A binder for this DinB family protein from Peribacillus faces a mixed surface: greasy side chains lie beside a cluster of histidines, bordered by glycine-rich loops and charged residues. It must cover the nonpolar parts without leaving polar groups short of partners.

Target: MDSIFKQLQFVRGNTINSVKGLDQNTVGYQPEGFNNHIHWNYGHILTSTEMLLFKLAGKEYKYENQFPFFSGGTKPSGWEGTVATVEELTVALQEQEQRIIDTFKDSLDQSLANPIQLGGRLPLESVRDALTFCIYHEGLHQGTISSLKKVAVVQTV

Starting minibinder, 67 residues: MEKLNDSNSPESFRIRRALVKKYSKIFGVPEKSRKELLEIALKMKNPTLEDVYELIYRFIILGDPPQ

Computed backbone of the complex, before any changes:
Amino acid sequence: MDSIFKQLQFVRGNTINSVKGLDQNTVGYQPEGFNNHIHWNYGHILTSTEMLLFKLAGKEYKYENQFPFFSGGTKPSGWEGTVATVEELTVALQEQEQRIIDTFKDSLDQSLANPIQLGGRLPLESVRDALTFCIYHEGLHQGTISSLKKVAVVQTV
Amino acid sequence: MEKLNDSNSPESFRIRRALVKKYSKIFGVPEKSRKELLEIALKMKNPTLEDVYELIYRFIILGDPPQ
Repeated sequence: MDSIFKQLQFVRGNTINSVKGLDQNTVGYQPEGFNNHIHWNYGHILTSTEMLLFKLAGKEYKYENQFPFFSGGTKPSGWEGTVATVEELTVALQEQEQRIIDTFKDSLDQSLANPIQLGGRLPLESVRDALTFCIYHEGLHQGTISSLKKVAVVQTV
Repeated sequence: MEKLNDSNSPESFRIRRALVKKYSKIFGVPEKSRKELLEIALKMKNPTLEDVYELIYRFIILGDPPQ
């Protein structure tokens, strides 16, 4: 198995561990200066990875009912309807990790059906390009979750 | 680096609309959020093409729109 999948497994495990034991007040706390909260960042990892990998690769993708809550440009203040809980998102993130491996293990170097340029400067042209970015992007949102946890602990203590 | 011709020209606004529409569709951005992004893009003062791409990246991928 290509080492990029071991990196995905490591990063996704850290994501899931980052929210363990957090209560609803913590995951839903939006500090001043932040556009969102832990719950949003956690769901955004799921929906953004689904789009950046499966949709760009031209594959069937899942969790479309959660896109209105977690896709780029959404925010918790606008939530209406049934938002997946952190527990439901954990199950989905575990499913997604395995499905990425099963889908792409022998096709990392294949071209995306829908190549794009991120920020006008970063071409995503292969599955490997997209997966590499997803790992980086998940790490960015882990950092945001870590910062939010520190702020929420201060507010709830 | 590609520059927009005239930042207030019909061509400049057409390009901004096209890019917002393209990337919002790709990433499943809800209509309310797409309209918000478009409004920001159309209000930009003298943007380069790179400025528009940067706005879209920050808004859609990072979830960190300009304050």

Every structure and binding effect described here is computed, not measured. Swaps are made in the binder, and each variant is compared with the parent, the best design so far.

What do P30I, E50K, F59Y and I60P do? Binder Pro30 touches target Thr74, Glu50 pairs with target Arg121, Phe59 packs and hydrogen-bonds at target Gly73, and Ile60 makes little contact.

Prediction: The variant ranks far lower, with no reliable bound structure. Proline may disrupt the binder's third helix, though no swap is isolated.

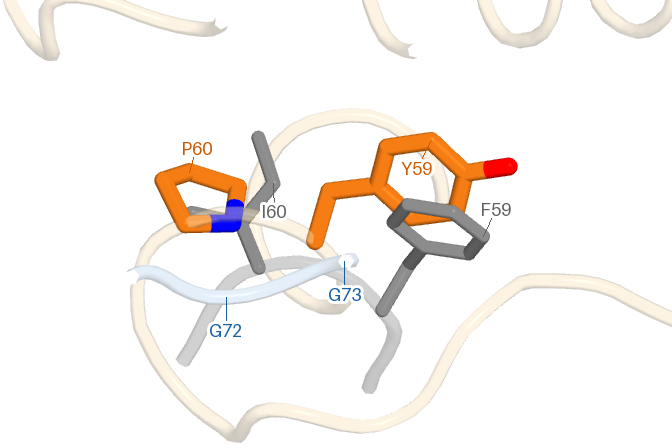
F59Y and I60P by target Gly72 and Gly73, with old side chains gray, new ones orange and target residues blue. Here and below, any dashes link polar atoms that lie close in one sampled model; the discussion ignores those that don't recur across predictions.

How about F27D, P30Q, I60Y and D64S? Besides Pro30 and Ile60, the binder gives up Phe27, which rests on target Met51, Leu52 and Ile116, and Asp64, which hydrogen-bonds to target Asn35.

Prediction: Computed binding goes down. The new Asp27 forms a salt bridge with target Lys55, probably poor compensation for uncovering a nonpolar patch. Two backbone bonds to that lysine also vanish.

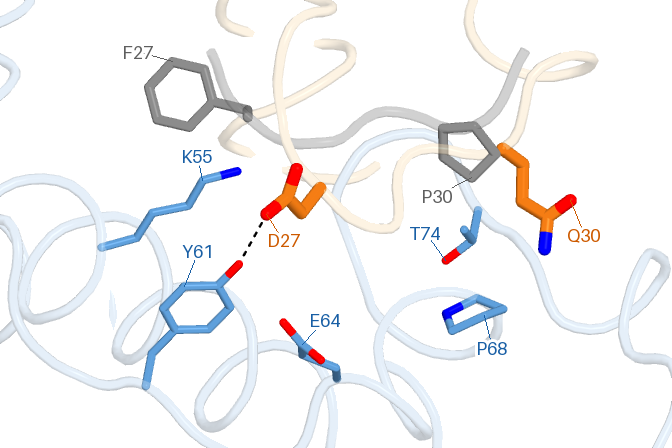
F27D and P30Q near target Lys55, Pro68 and Thr74, with the old binder overlaid on the new pose.

What if P30M and F59Q replace the residues lying against target Thr74 and Gly73?

Prediction: Modelled affinity falls. Binder Met30 meets target Pro68 instead, while Gln59 keeps the backbone bond without the packing, suggesting a looser fit along this target loop.

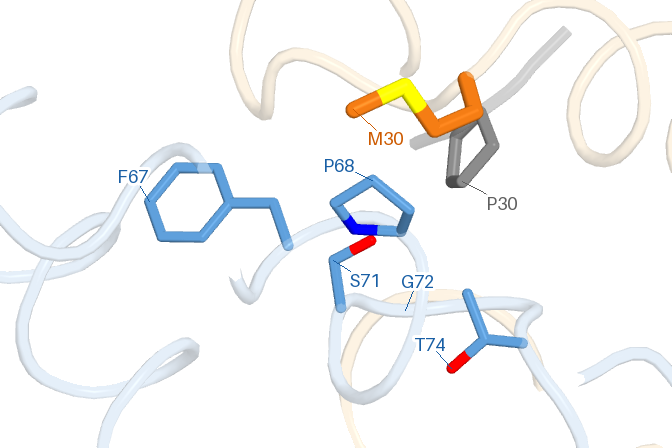
P30M among target Pro68, Ser71 and Thr74.

And K25F with F59L? Binder Lys25 bonds through its backbone to target Lys55, and Phe59 covers target Gly73.

Prediction: This pair ranks lower. Both backbone bonds survive, but the Gly73 packing and binder Glu36's salt bridge to target Lys75 go. A flat ring may cover glycine better than leucine does.

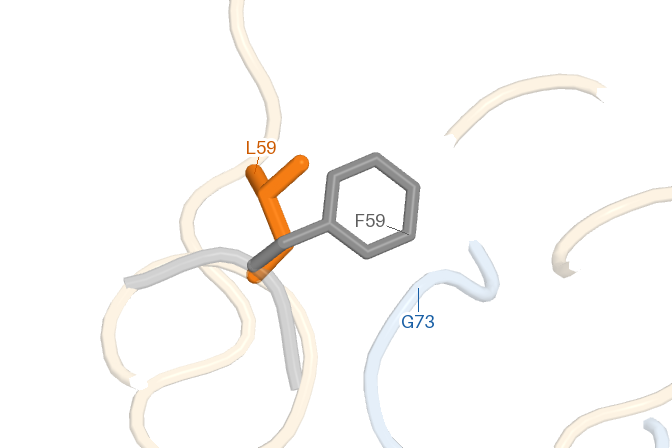
F59L beside target Gly73.

What follows from F27W and G63M? Binder Phe27 sits on target Met51, Leu52 and Ile116, while loop residue Gly63 grazes target Asn35, Asn36 and Trp40.

Prediction: Computed binding drops sharply. Tryptophan keeps the same partners, but binder Tyr23 loses its bond to target Gln117, and Ile61 its packing against target His137. Added bulk at either site may shift the binder.

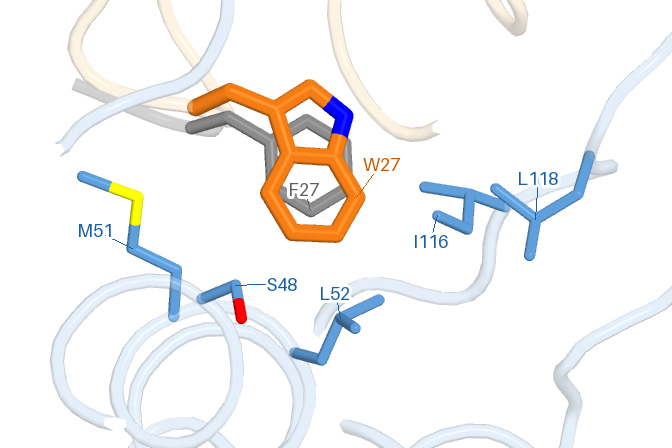
F27W against target Met51, Leu52 and Ile116.

How do I61R and G63K fare? Near the lightly engaged Gly63, binder Ile61 contacts target Leu118, Phe133 and His137, and its backbone bonds to target His44 and His137.

Prediction: They rank far lower, and no dependable pose emerges. Burying a charge among those nonpolar residues is a likely cost.

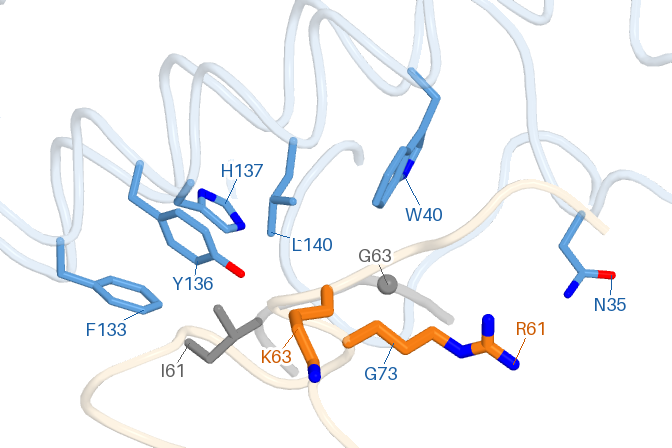
I61R and G63K near target Trp40, Phe133 and His137.

What of Y53S, E54I, L62H and D64Y? Binder Tyr53 lies on target Gly119 and Gly120, Glu54 pairs with target Arg121, Leu62 brushes target Leu140, and Asp64 bonds to target Asn35.

Prediction: The ranking is about the same. The first two new residues touch target Gly119, histidine meets Leu140, and tyrosine meets Asn35. This packing may offset the lost polar contacts.

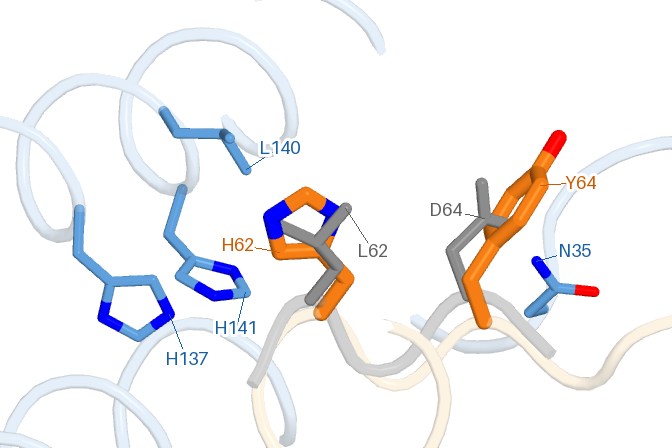
L62H and D64Y by target Asn35, Leu140 and His141.

What happens with Y57M and F59Q? Binder Tyr57 spans target Leu118, Gly119 and Phe133, and Phe59 lies over target Gly73.

Prediction: Much weaker binding is expected. Methionine misses Phe133, and binder Ile61 loses its bond to target His44 and its packing on His137. The two rings may jointly help seat the third helix.

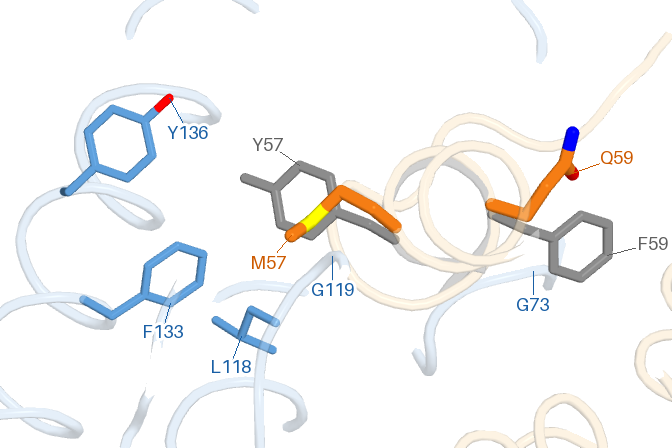
Y57M and F59Q with target Gly73, Leu118 and Phe133.

Where do S33T, Y53L, I61V and Q67E lead? Binder Ser33 and Gln67 hydrogen-bond to target Gly73 and Asn35 respectively, Tyr53 covers target Gly119 and Gly120, and Ile61 reaches target Leu118, Phe133 and His137.

Prediction: The variant ranks lower. Both hydrogen bonds disappear, and valine packs only against Phe133, so it may be too short for this spot.

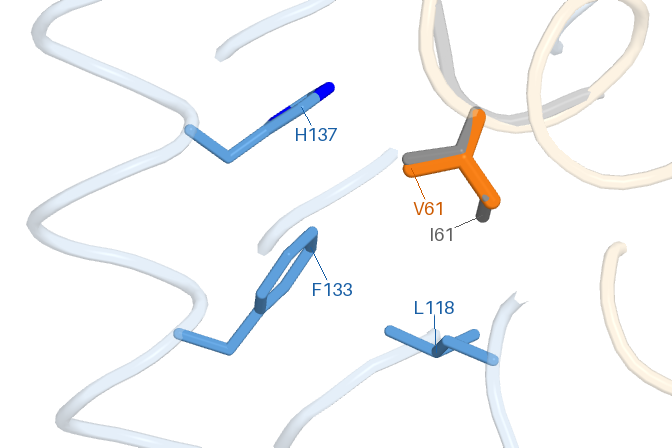
I61V facing target Leu118, Phe133 and His137.

What about K25L, F27L, Y57F and I61S? Binder Lys25 bonds to target Lys55, while the other three cover target residues including Met51, Leu52, Leu118 and Phe133.

Prediction: Computed affinity falls. Binder Leu27 packs only on Leu52, and Phe57 only on Phe133. Binder Ser61 adds a backbone bond to target His141, which apparently cannot repay the lost nonpolar contact.

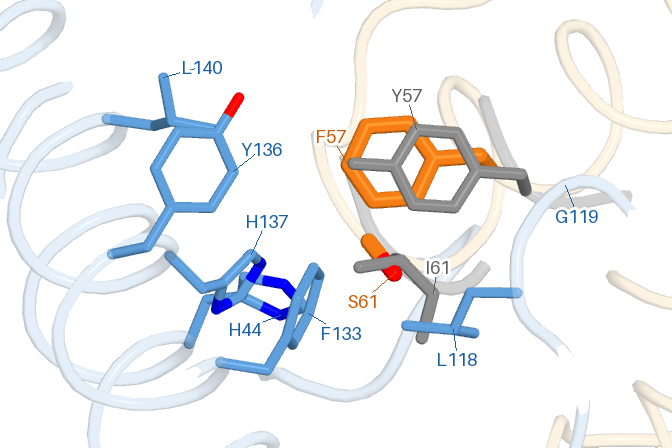
I61S and Y57F near target His44, Leu118, Phe133 and His137.

How does the binder take I60K and I61K? Its Ile60 skims target His44 and Gly72, and Ile61 nestles against target Leu118 and Phe133.

Prediction: It ranks far lower and cannot be placed reliably. As with arginine, positive charge at position 61 is a plausible cause, though neither is tested alone.

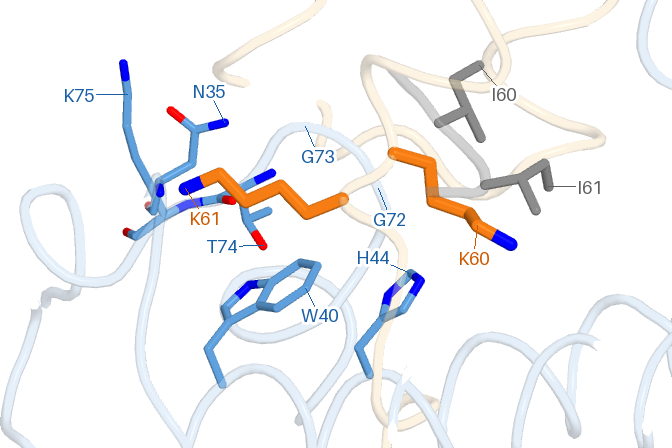
I61K and I60K overlaid on the parent's pose, near target Trp40, His44 and Gly72.

What comes of I26F, E36I, E50A and Y53M? Binder Ile26 bonds to target Lys55, Glu36 and Glu50 pair with target Lys75 and Arg121, and Tyr53 covers target Gly119 and Gly120.

Prediction: Computed binding hardly moves. Both salt bridges go, while the new Phe26 packs against target Lys55, Leu56 and Asn114. Either the bridges matter little or the ring compensates.

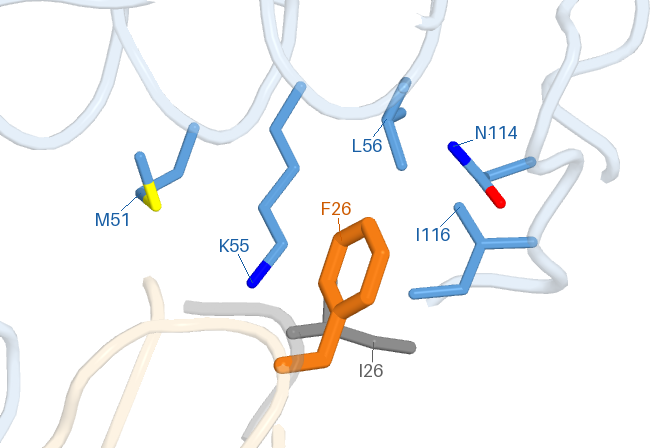
I26F beside target Lys55, Leu56 and Asn114.

And E36W, Y57F, F59H and I60S? These replace the partner of target Lys75, the rings on target Phe133 and Gly73, and a scarcely engaged isoleucine.

Prediction: The variant is expected to bind more weakly. The new rings retain those contacts, but the salt bridge is gone and binder Phe27 leaves target Met51. The contacts single out no cause.

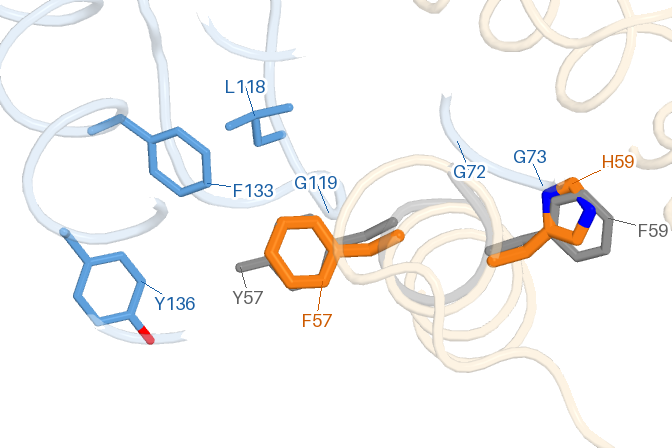
Y57F and F59H with target Gly73, Leu118 and Phe133.

What do Y23W, P30A, E36Y and D64E bring? Binder Tyr23 touches target Ile116 and bonds to the Gln117 backbone; the others meet target Thr74, Lys75 and Asn35.

Prediction: Modelled affinity falls steeply. Tryptophan packs more widely but lacks the hydrogen bond, and the other three positions largely disengage. The losses probably add up.

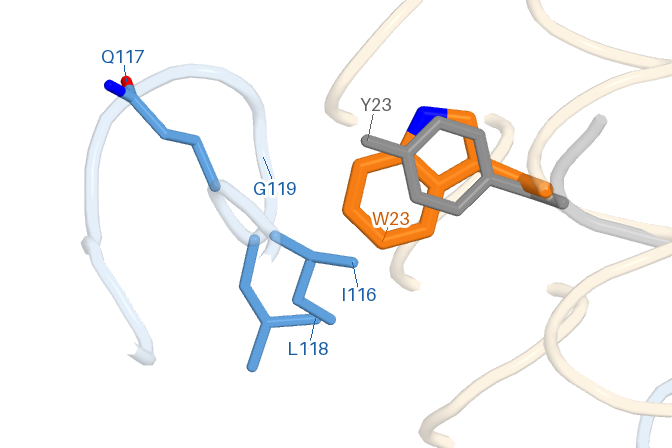
Y23W along target Ile116, Gln117 and Leu118.

How do I26T and Y53E compare with the parent, still the starting design? Binder Ile26 bonds through its backbone to target Lys55, and Tyr53 rests on target Gly119 and Gly120.

Prediction: Computed binding goes up, and this variant becomes the parent. Threonine keeps the backbone bond, while glutamate keeps the packing and adds a hydrogen bond to the Gly120 backbone. Glycine leaves its backbone accessible, so that bond may explain the gain, despite binder Phe59 losing its bond to target Gly73.

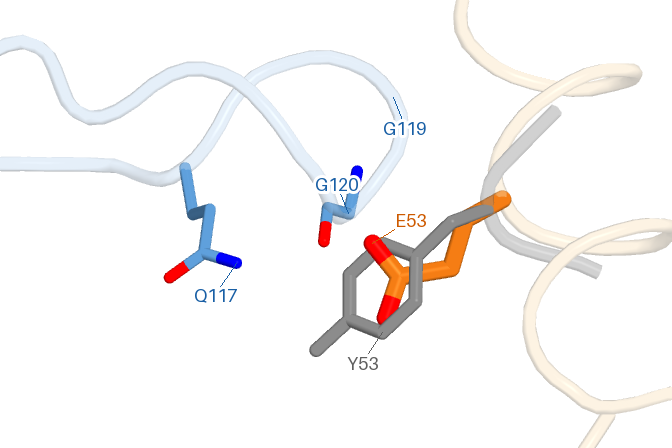
Y53E by target Gln117, Gly119 and Gly120.

What about K25E, T26I, G28N and I61L? Binder Lys25 and Thr26 bond to target Lys55, Gly28 makes only glancing contact, and Ile61 now packs against target Phe133 and His137.

Prediction: Modelled affinity rises, and all four swaps pass into the new parent. The restored Ile26 touches target Ile116. Binder Asn28 packs on target Met51 and hydrogen-bonds to target Lys55 and Glu64. Binder Leu61 packs against target Leu52 and Leu118, its backbone bonding to His44, His137 and His141. Both the polar links and leucine's different branching may contribute.

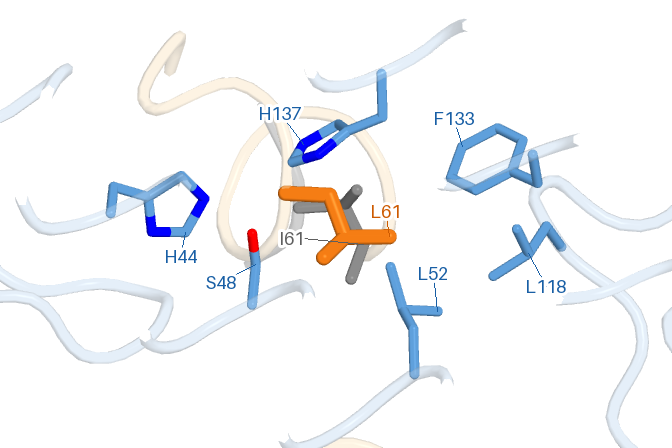
I61L among target His44, Leu52, Leu118 and His137.

What is the effect of F13A and S33A? Binder Phe13 has no lasting target contact, while Ser33 packs and hydrogen-bonds at target Gly73.

Prediction: The variant ranks about level, and the parent stays. Alanine keeps the packing without the bond, suggesting the hydroxyl is dispensable.

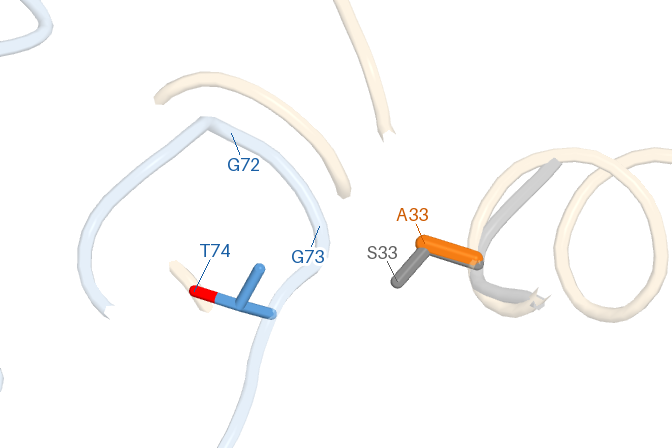
S33A beside target Gly72, Gly73 and Thr74.

And if S33A, at target Gly73, comes with S9I, in a binder loop off the interface?

Prediction: Computed binding is essentially unchanged, so neither swap is kept. Isoleucine finds no partner and alanine still touches Gly73, again implying that the bond adds little.

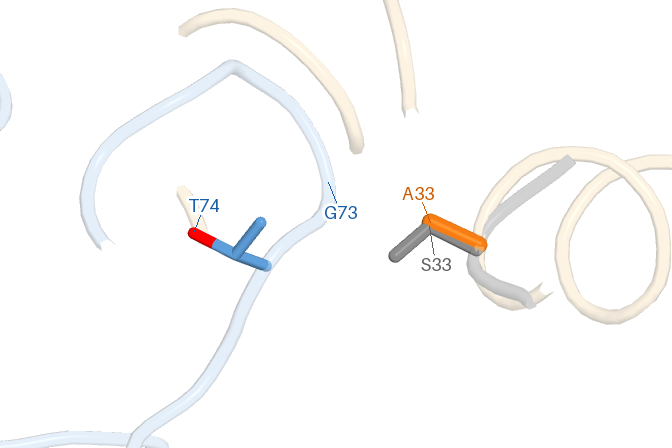
S33A next to target Gly73 and Thr74.

What do E50D and D64M do? In this parent, binder Glu50 only brushes target Gly119 and Arg121, as Asp64 does target Asn35.

Prediction: The swaps are expected to impair binding. Both positions stay marginal, so their own contacts do not explain it. Binder Asn28 loses its bond to target Glu64, perhaps an indirect cost.

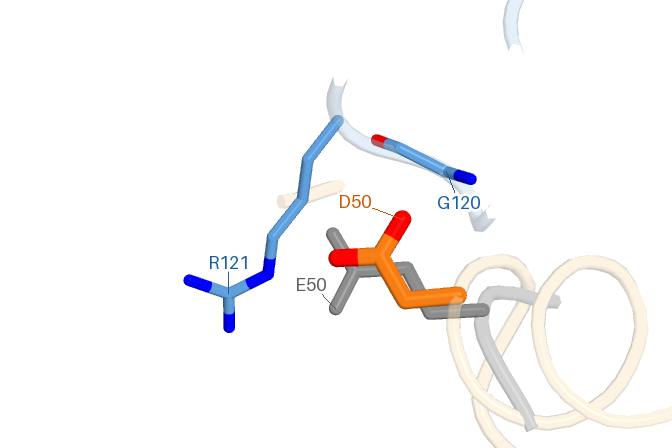
E50D near target Gly120 and Arg121.

The best design overall carries K25E, G28N, Y53E and I61L. It ranks far higher than the start, with a confidently modelled interface.

Final sequence: MEKLNDSNSPESFRIRRALVKKYSEIFNVPEKSRKELLEIALKMKNPTLEDVEELIYRFILLGDPPQ

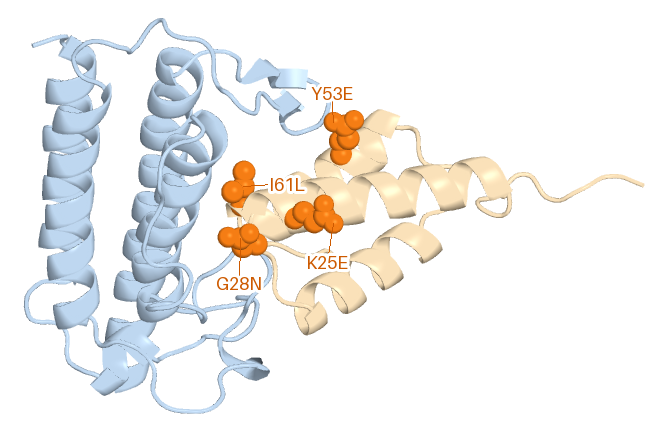
The final complex, target pale blue and binder pale orange, with side chains that differ from the start as orange spheres.

What does this target want from a binder? The predictions favor a nonpolar core: binder Tyr23, Ile26 and Phe27 over the patch formed by target Met51, Leu52 and Ile116, Tyr57 on target Phe133, and leucine at 61, its backbone facing the target's histidines. Binder Pro30 and Phe59 suit the loop around target Gly73. Around this core they favor asparagine at 28 for target Lys55 and Glu64, and glutamate at 53 for the backbone of target Gly120.

They disfavor positive or smaller side chains at binder position 61, charge or altered size at 27, and loss of the rings at 57 and 59. Individual salt bridges and the Ser33 hydroxyl look more negotiable. Because the swaps come in groups, each of these preferences remains an inference.